Interviewer: The target is bacterial 6,7-dimethyl-8-ribityllumazine synthase: MAKVLQGRPRGEGVRVGIACARFNEFITKELLRGCVDELERHGVLPEAITVAWVPGSWELPLVCERLAASEAIDAVIALGCVIRGATAHFDYVAGEAAKGVAAASARTGKPVIFGVLTTDTIEQAVERAGTKAGNKGRDAAVAALEMVDLLEDLPE

The starting minibinder is: GGEGEEELEEKIYEALLEFAKKHPSLFQSLFYAIFVLPESKFKRQLREILGIEDEEELEFVWEFFEEQKKLSGITKEEAEEYLASQ

Predicted complex (target, then binder):
Amino acid sequence: MAKVLQGRPRGEGVRVGIACARFNEFITKELLRGCVDELERHGVLPEAITVAWVPGSWELPLVCERLAASEAIDAVIALGCVIRGATAHFDYVAGEAAKGVAAASARTGKPVIFGVLTTDTIEQAVERAGTKAGNKGRDAAVAALEMVDLLEDLPE
Amino acid sequence: GGEGEEELEEKIYEALLEFAKKHPSLFQSLFYAIFVLPESKFKRQLREILGIEDEEELEFVWEFFEEQKKLSGITKEEAEEYLASQ
């Protein structure tokens, strides 16, 4: 029978860094609200959450890596909103943010969760920043905590 | 800001989010229109489309869109291309 490992989203004792983009702030503020609420629901203390606001999703990788490199932080969450239907410029922003966030996680060995909305339309983004079942910030919080727990159980 | 500014900001962001849910195409047009319209004409559109009558609310919403324009990193030409495609 295979040995199956799966993390549980347990926040007690976990210290979380959040990098949140101001671009599309009326949406990303909802992502942050959902994210923080979900972390606290799982036991993360408010004083254990660090939030850094950055201009846009382009700046997320730098800040995420700095946060993840800190011995005071166990997991990082990148929050942002990029609507690709606007121009080719936003395609580049979304792609580079995703690559950089993934690289930050690989280099630091800590979870760095990509909680950035990358949608074709604004209505898709608004739907995924909702107050009920559809908030990507909440999903990112759960993923971050699950990954922290999983990594503790993984063989070295 | 102070407590009054935070309450106004929260009210405005909630209204913008609700408007974007109900009228996504109009909201998106406003985002790009600020690149091509002079301030006075854009503020007139804010009043007409969003139904803003209070001058303090109008100024806050104007500043929100102006900051989003600056943060976007796109050019006026790119915004014109978007508007022309609509």
């Amino acid at each position: 029978m295979a040995k199956v490992l799966q993390g549980r989203p347990r926040g007690e004792g976990v210290r979380v860094g959040i990098a949140c983009a101001r671009f599309n702030e009326f949406i990303t503020k909802e992502l942050l609200r959902g994210c923080v609420d979900e972390l606290e629901r799982h036991g993360v203390l408010p004083e254990a959450i660090t939030v850094a606001w950055v201009p846009g999703s382009w700046e997320l990788p730098l800040v995420c890596e700095r946060l993840a490199a800190s011995e005071a932080i166990d997991a990082v969450i990148a929050l942002g909103c990029v609507i690709r239907g606007a121009t080719a410029h936003f395609d580049y922003v979304a792609g580079e943010a995703a690559k950089g966030v993934a690289a930050a996680s690989a280099r630091t060995g800590k979870p760095v969760i990509f909680g950035v909305l990358t949608t074709d339309t604004i209505e898709q983004a608004v739907e995924r920043a909702g107050t009920k079942a559809g908030n990507k910030g909440r999903d990112a919080a759960v993923a971050a905590l699950e990954m922290v727990d999983l990594l503790e159980d993984l063989p070295e | 800001g102070g407590e009054g500014e935070e309450e106004l900001e929260e009210k405005i962001y909630e209204a913008l989010l609700e408007f974007a849910k109900k009228h996504p195409s109009l909201f998106q047009s406003l985002f790009y229109a600020i690149f091509v319209l002079p301030e006075s004409k854009f503020k007139r559109q804010l009043r007409e489309i969003l139904g803003i009558e209070d001058e303090e609310e109008l100024e806050f919403v104007w500043e929100f869109f102006e900051e989003q324009k600056k943060l976007s990193g796109i050019t006026k030409e790119e915004a014109e291309e978007y508007l022309a495609s609509q």

Designer: All structures and binding effects here are computed, not measured.

Interviewer: In the first step, binder Y13 lies against target E25, F26 and K29, Q28 against target I122, and Y32 against target A86. Tell me whether Y13→H/Q28→S/Y32→M affects predicted binding.

Designer: It seems to: predicted binding weakens. H13 hydrogen-bonds to target K29 but leaves E25, S28 has no lasting contact, and M32 only grazes target A86 and T87. Lost packing probably matters, though no single mutation can be blamed.

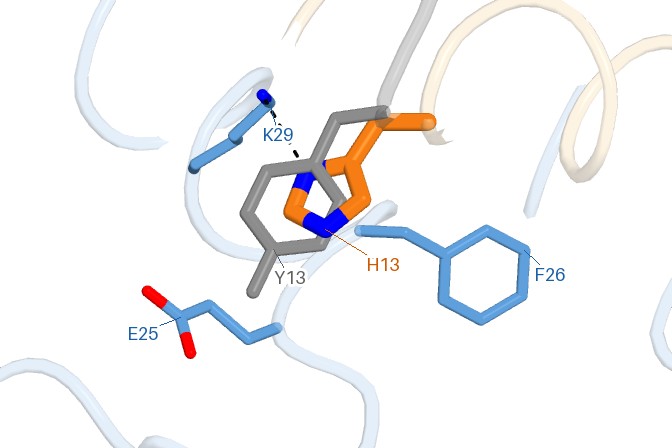
Y13→H beside target E25, F26 and K29, with the old side chain gray, the new one orange and target residues blue. In every panel, a dashed line is a polar contact in that particular model; the text counts only contacts that most of the models share.

Interviewer: Binder K21, in helix 1, rests on target V126. Would K21→V be expected to bind less well than the parent sequence, our best so far?

Designer: Yes, less well in the prediction. Valine still meets target V126, but binder L17 loses target F26. A branched side chain may disturb the helix's fit.

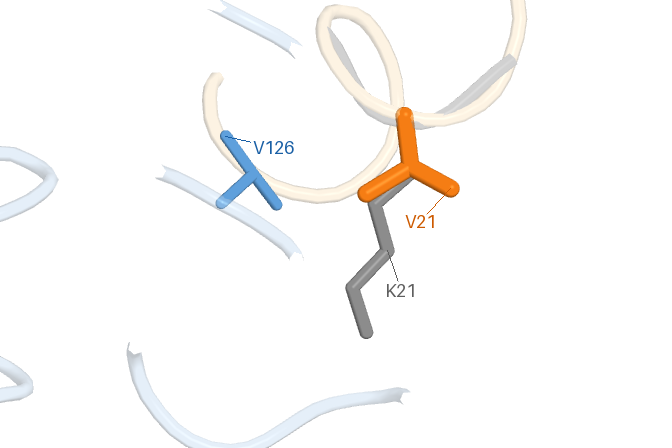
K21→V beside target V126.

Interviewer: Binder S72, in helix 4, touches target F23 and makes a backbone hydrogen bond to H89. Is S72→T predicted to bind weaker or stronger?

Designer: Weaker, most likely, going by the prediction. The contact with target F23 stays but the hydrogen bond goes, perhaps because the extra methyl group shifts the backbone.

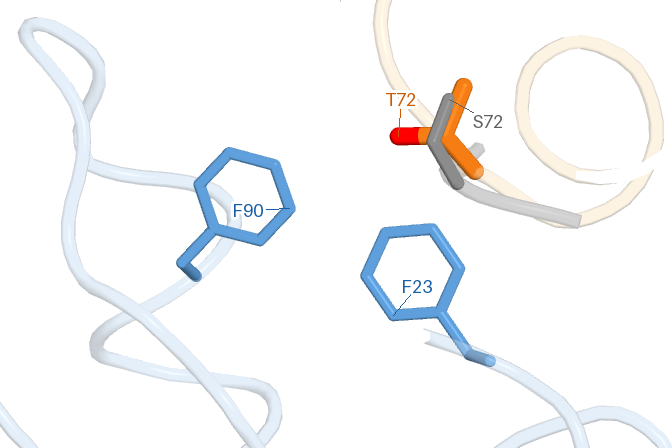
S72→T beside target F23 and F90.

Interviewer: Back to binder Y13, against target E25, F26 and K29. Is Y13→F expected to bind worse?

Designer: No, about equally, by prediction. Phenylalanine keeps all three contacts, so the hydroxyl looks dispensable. The parent sequence stays.

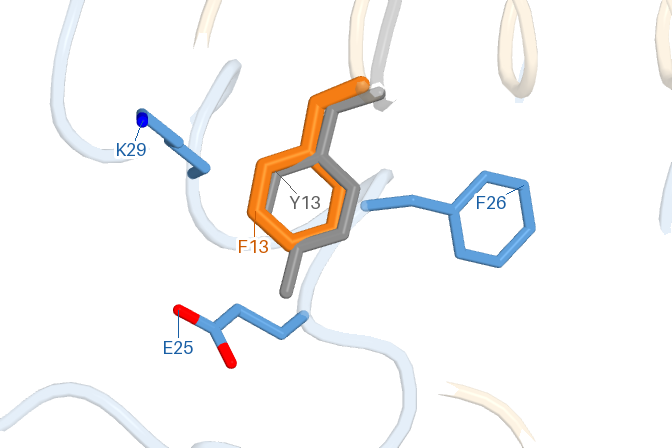
Y13→F beside target E25, F26 and K29.

Interviewer: Binder F31 sits on target F23, and L71 on target R22, F23 and P55. Is F31→G/L71→Y a predicted gain-of-affinity change?

Designer: No, predicted affinity falls sharply, and no reliable binding arrangement emerges. Glycine removes a ring and can destabilize helix 2, while tyrosine may crowd leucine's place. Either could be responsible.

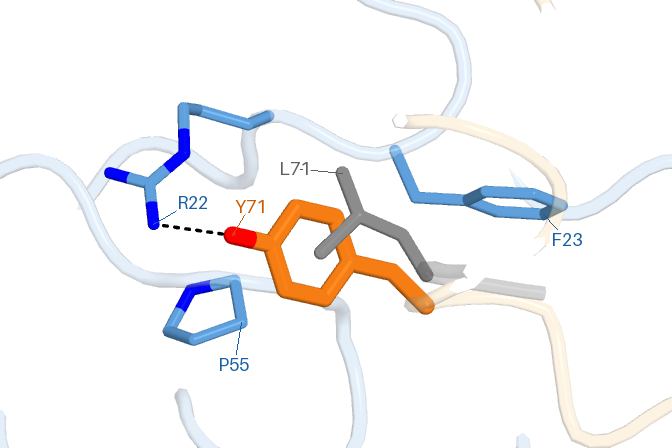
L71→Y beside target R22, F23 and P55.

Interviewer: Binder F27, in helix 2, contacts target F26 and I122, while loop residue G73 brushes target H89. Tell me whether F27→M/G73→D affects computed binding.

Designer: It doesn't appear to in the prediction, so neither is kept. Methionine, also hydrophobic, holds both contacts, and D73 still just brushes target H89. Binder S72, I74 and Y82 lose contacts without apparent cost.

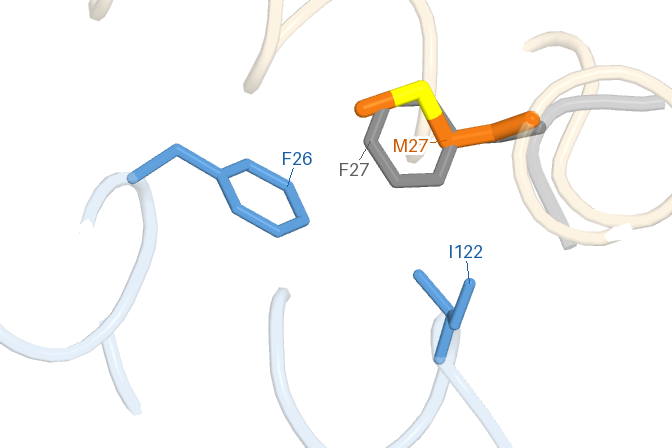
F27→M beside target F26 and I122.

Interviewer: Binder A15 has no regular target contact, and L71 lies on target R22, F23 and P55. Would A15→K/L71→Y be expected to bind less well than the parent sequence?

Designer: Yes, far less well by prediction, with no dependable placement. Both variants carrying Y71 fare this way, which suggests the ring is too bulky there, though it never appears alone.

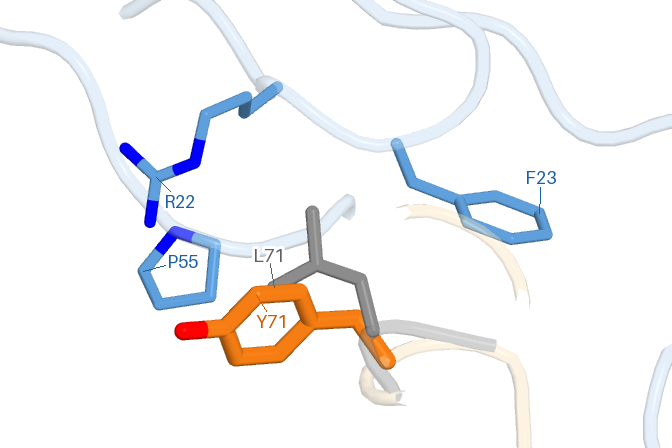
L71→Y against target R22, F23 and P55.

Interviewer: Binder F27 again, on target F26 and I122. Is F27→D predicted to bind weaker or stronger?

Designer: Much weaker, most likely, and the modelled complex is uncertain. Methionine is tolerated here, so the probable trouble is putting a short, charged group against a hydrophobic patch.

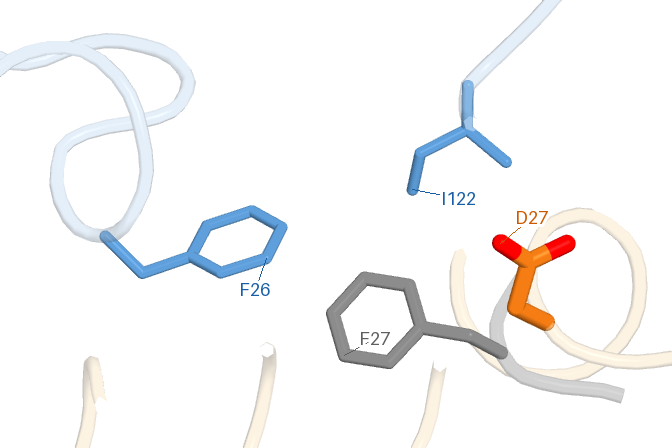
F27→D, laid onto the earlier design's pose, beside target F26 and I122.

Interviewer: Binder F64, in helix 4, touches target F26, and E78, in helix 5, touches target T87. Is F64→Q/E78→Q expected to bind worse?

Designer: Yes, it is predicted to. Q78 keeps target T87, but Q64 has no stable partner and binder S72 loses its hydrogen bond. Losing the ring is a plausible cause, though it isn't isolated.

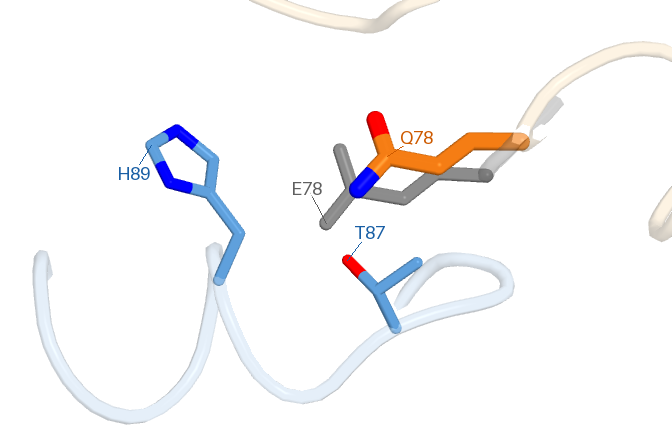
E78→Q beside target T87 and H89.

Interviewer: Binder F64 meets target F26, and loop residue I74 meets target F90. Is F64→Y/I74→V a predicted gain-of-affinity change?

Designer: Yes, predicted affinity improves, and this becomes the parent sequence. Y64 stays against target F26 and adds a hydrogen bond to its backbone. V74 has no consistent contact, binder A20 gains target F26, and binder Y82 loses target A86. The new bond may explain the gain, but the mutations come together.

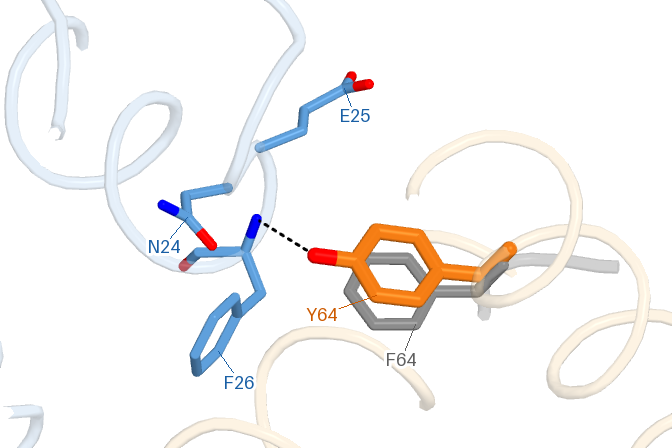
F64→Y beside target N24, E25 and F26.

Interviewer: Binder Q68, in helix 4, touches target F23 and hydrogen-bonds to the backbone of R22 and N24. Tell me whether Q68→E affects predicted binding.

Designer: It seems to: modelled binding weakens. E68 keeps target F23 and N24 but loses the R22 bond, and binder Q28 leaves target I122. Glutamine's amide both donates and accepts hydrogen bonds, whereas glutamate only accepts, which likely explains the missing bond.

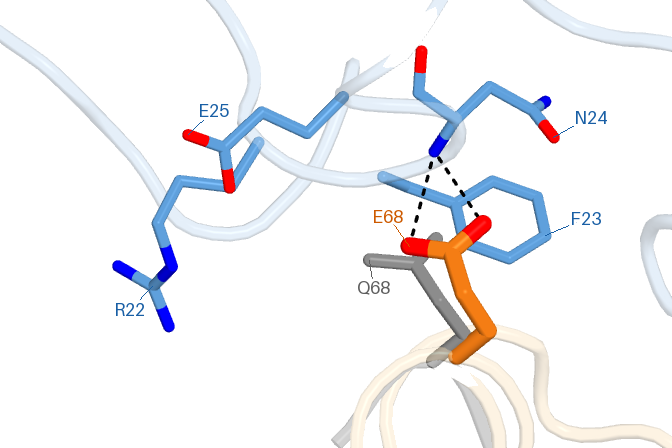
Q68→E beside target R22, F23, N24 and E25.

Interviewer: In the current parent sequence, binder F27 touches only target F26. Would F27→Y be predicted to bind less well?

Designer: No, it is expected to bind better, and we carry it forward. Y27 spans target F26 and I122. Binder L17 gains target I27, A20 gains target I122, and Y64 bonds to target E25's backbone, although binder Q28 leaves I122. The slightly longer aromatic seems to seat the whole neighborhood better.

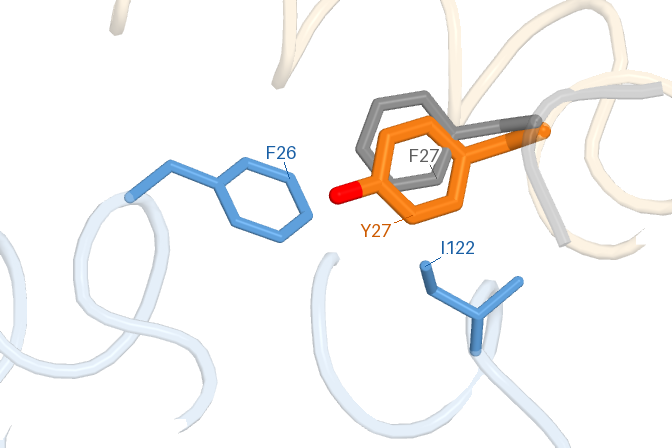
F27→Y beside target F26 and I122.

Interviewer: Binder P24, in helix 2, lies on target E123, and Y27 on target F26 and I122. Is P24→D/Y27→D predicted to bind weaker or stronger?

Designer: Far weaker, most likely, with no trustworthy modelled fit. Aspartate at 27 is already predicted to be very damaging alone. D24 might also repel target E123, but its share is unknown.

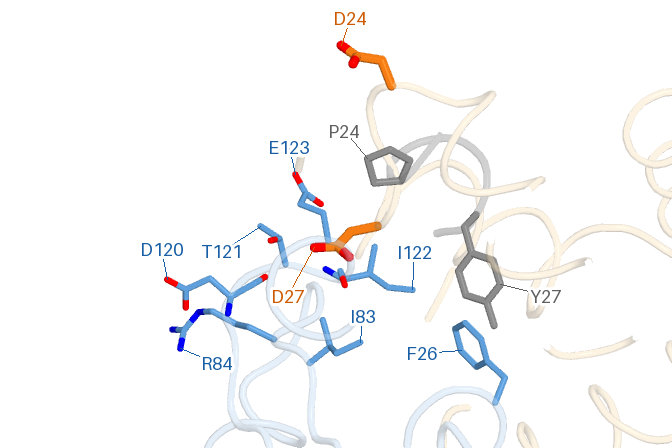
P24→D/Y27→D, laid onto the earlier design's pose, near target F26, I122 and E123.

Interviewer: Binder Y13 contacts target E25, F26 and K29, and L17 contacts target F26, I27, E30 and V126. Q68 has target F23 and its two backbone bonds. Is Y13→F/L17→F/Q68→D expected to bind worse?

Designer: No, about equally in the prediction, so the parent sequence stands. F13 keeps its contacts, and F17 trades target F26 and I27 for A129. D68, like glutamate, loses the bond to target R22. Gains and losses may cancel.

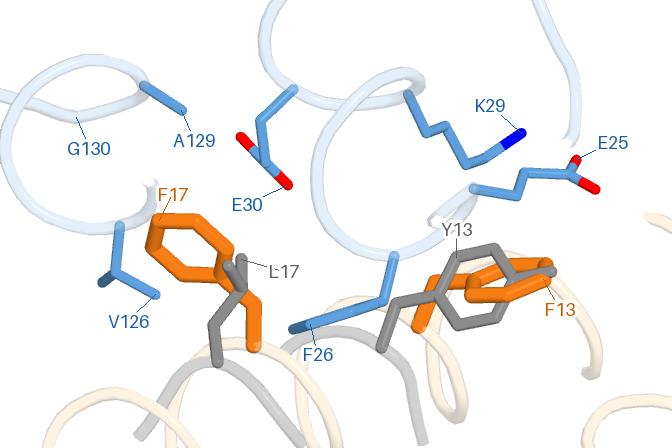
Y13→F/L17→F beside target E25, F26, K29, E30, V126 and A129.

Interviewer: Binder Y13 and L17 start from those same contacts, and binder K22 has no steady one. Is Y13→F/L17→F/K22→E a predicted gain-of-affinity change?

Designer: Yes, computed affinity improves, and all three are kept. F13 holds its contacts, while F17 leaves target F26 but covers I27, E30, V126, A129 and T131. E22 has no steady partner. The larger ring at 17 plausibly helps when binder Q68 is intact, though an indirect effect of E22 remains possible.

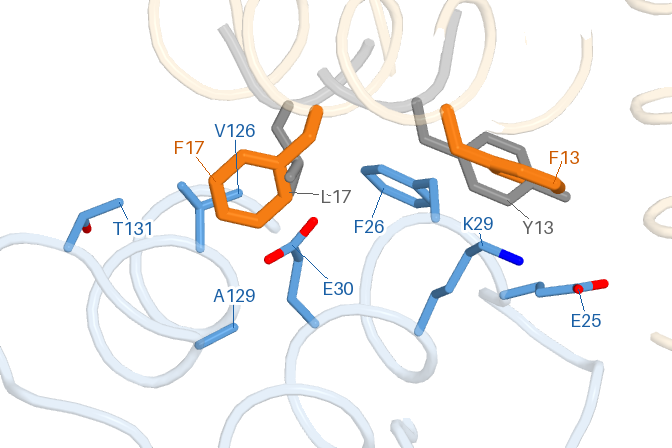
Y13→F/L17→F beside target E25, F26, K29, E30, V126, A129 and T131.

Interviewer: Which design is best overall?

Designer: That last one, carrying Y13→F/L17→F/K22→E/F27→Y/F64→Y/I74→V. It is predicted to bind far better than the start, with a confidently modelled interface: GGEGEEELEEKIFEALFEFAKEHPSLYQSLFYAIFVLPESKFKRQLREILGIEDEEELEFVWEYFEEQKKLSGVTKEEAEEYLASQ

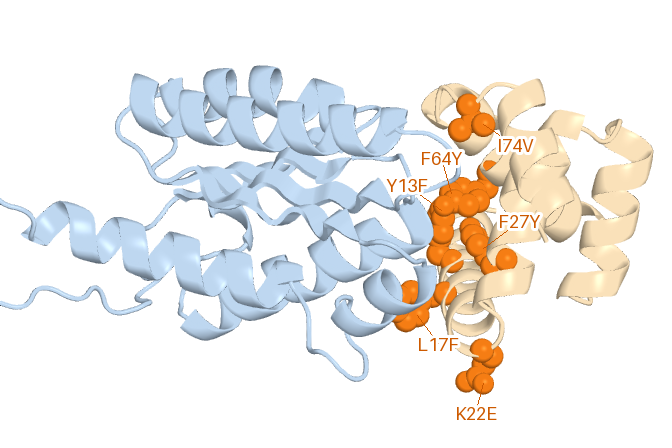
The final complex, target pale blue and binder pale orange, with side chains that differ from the start as orange spheres.

Interviewer: What does this target want from a binder?

Designer: The predictions favor aromatic rings around target F26: phenylalanine or tyrosine at binder 13, tyrosine at 27 reaching target I122, and tyrosine at 64 bonding to the target backbone. Phenylalanine at 17 appears to suit the surface around target V126.

Around target F23, they favor keeping binder F31 and L71, with Q68 and S72 supplying hydrogen bonds. Binder E9, E10 and E67 form modelled salt bridges to target K29, R33 and R22 respectively, though no step tests them.

They disfavor aspartate at binder 27 most clearly, along with valine at 21, glutamate at 68, threonine at 72 and probably tyrosine at 71.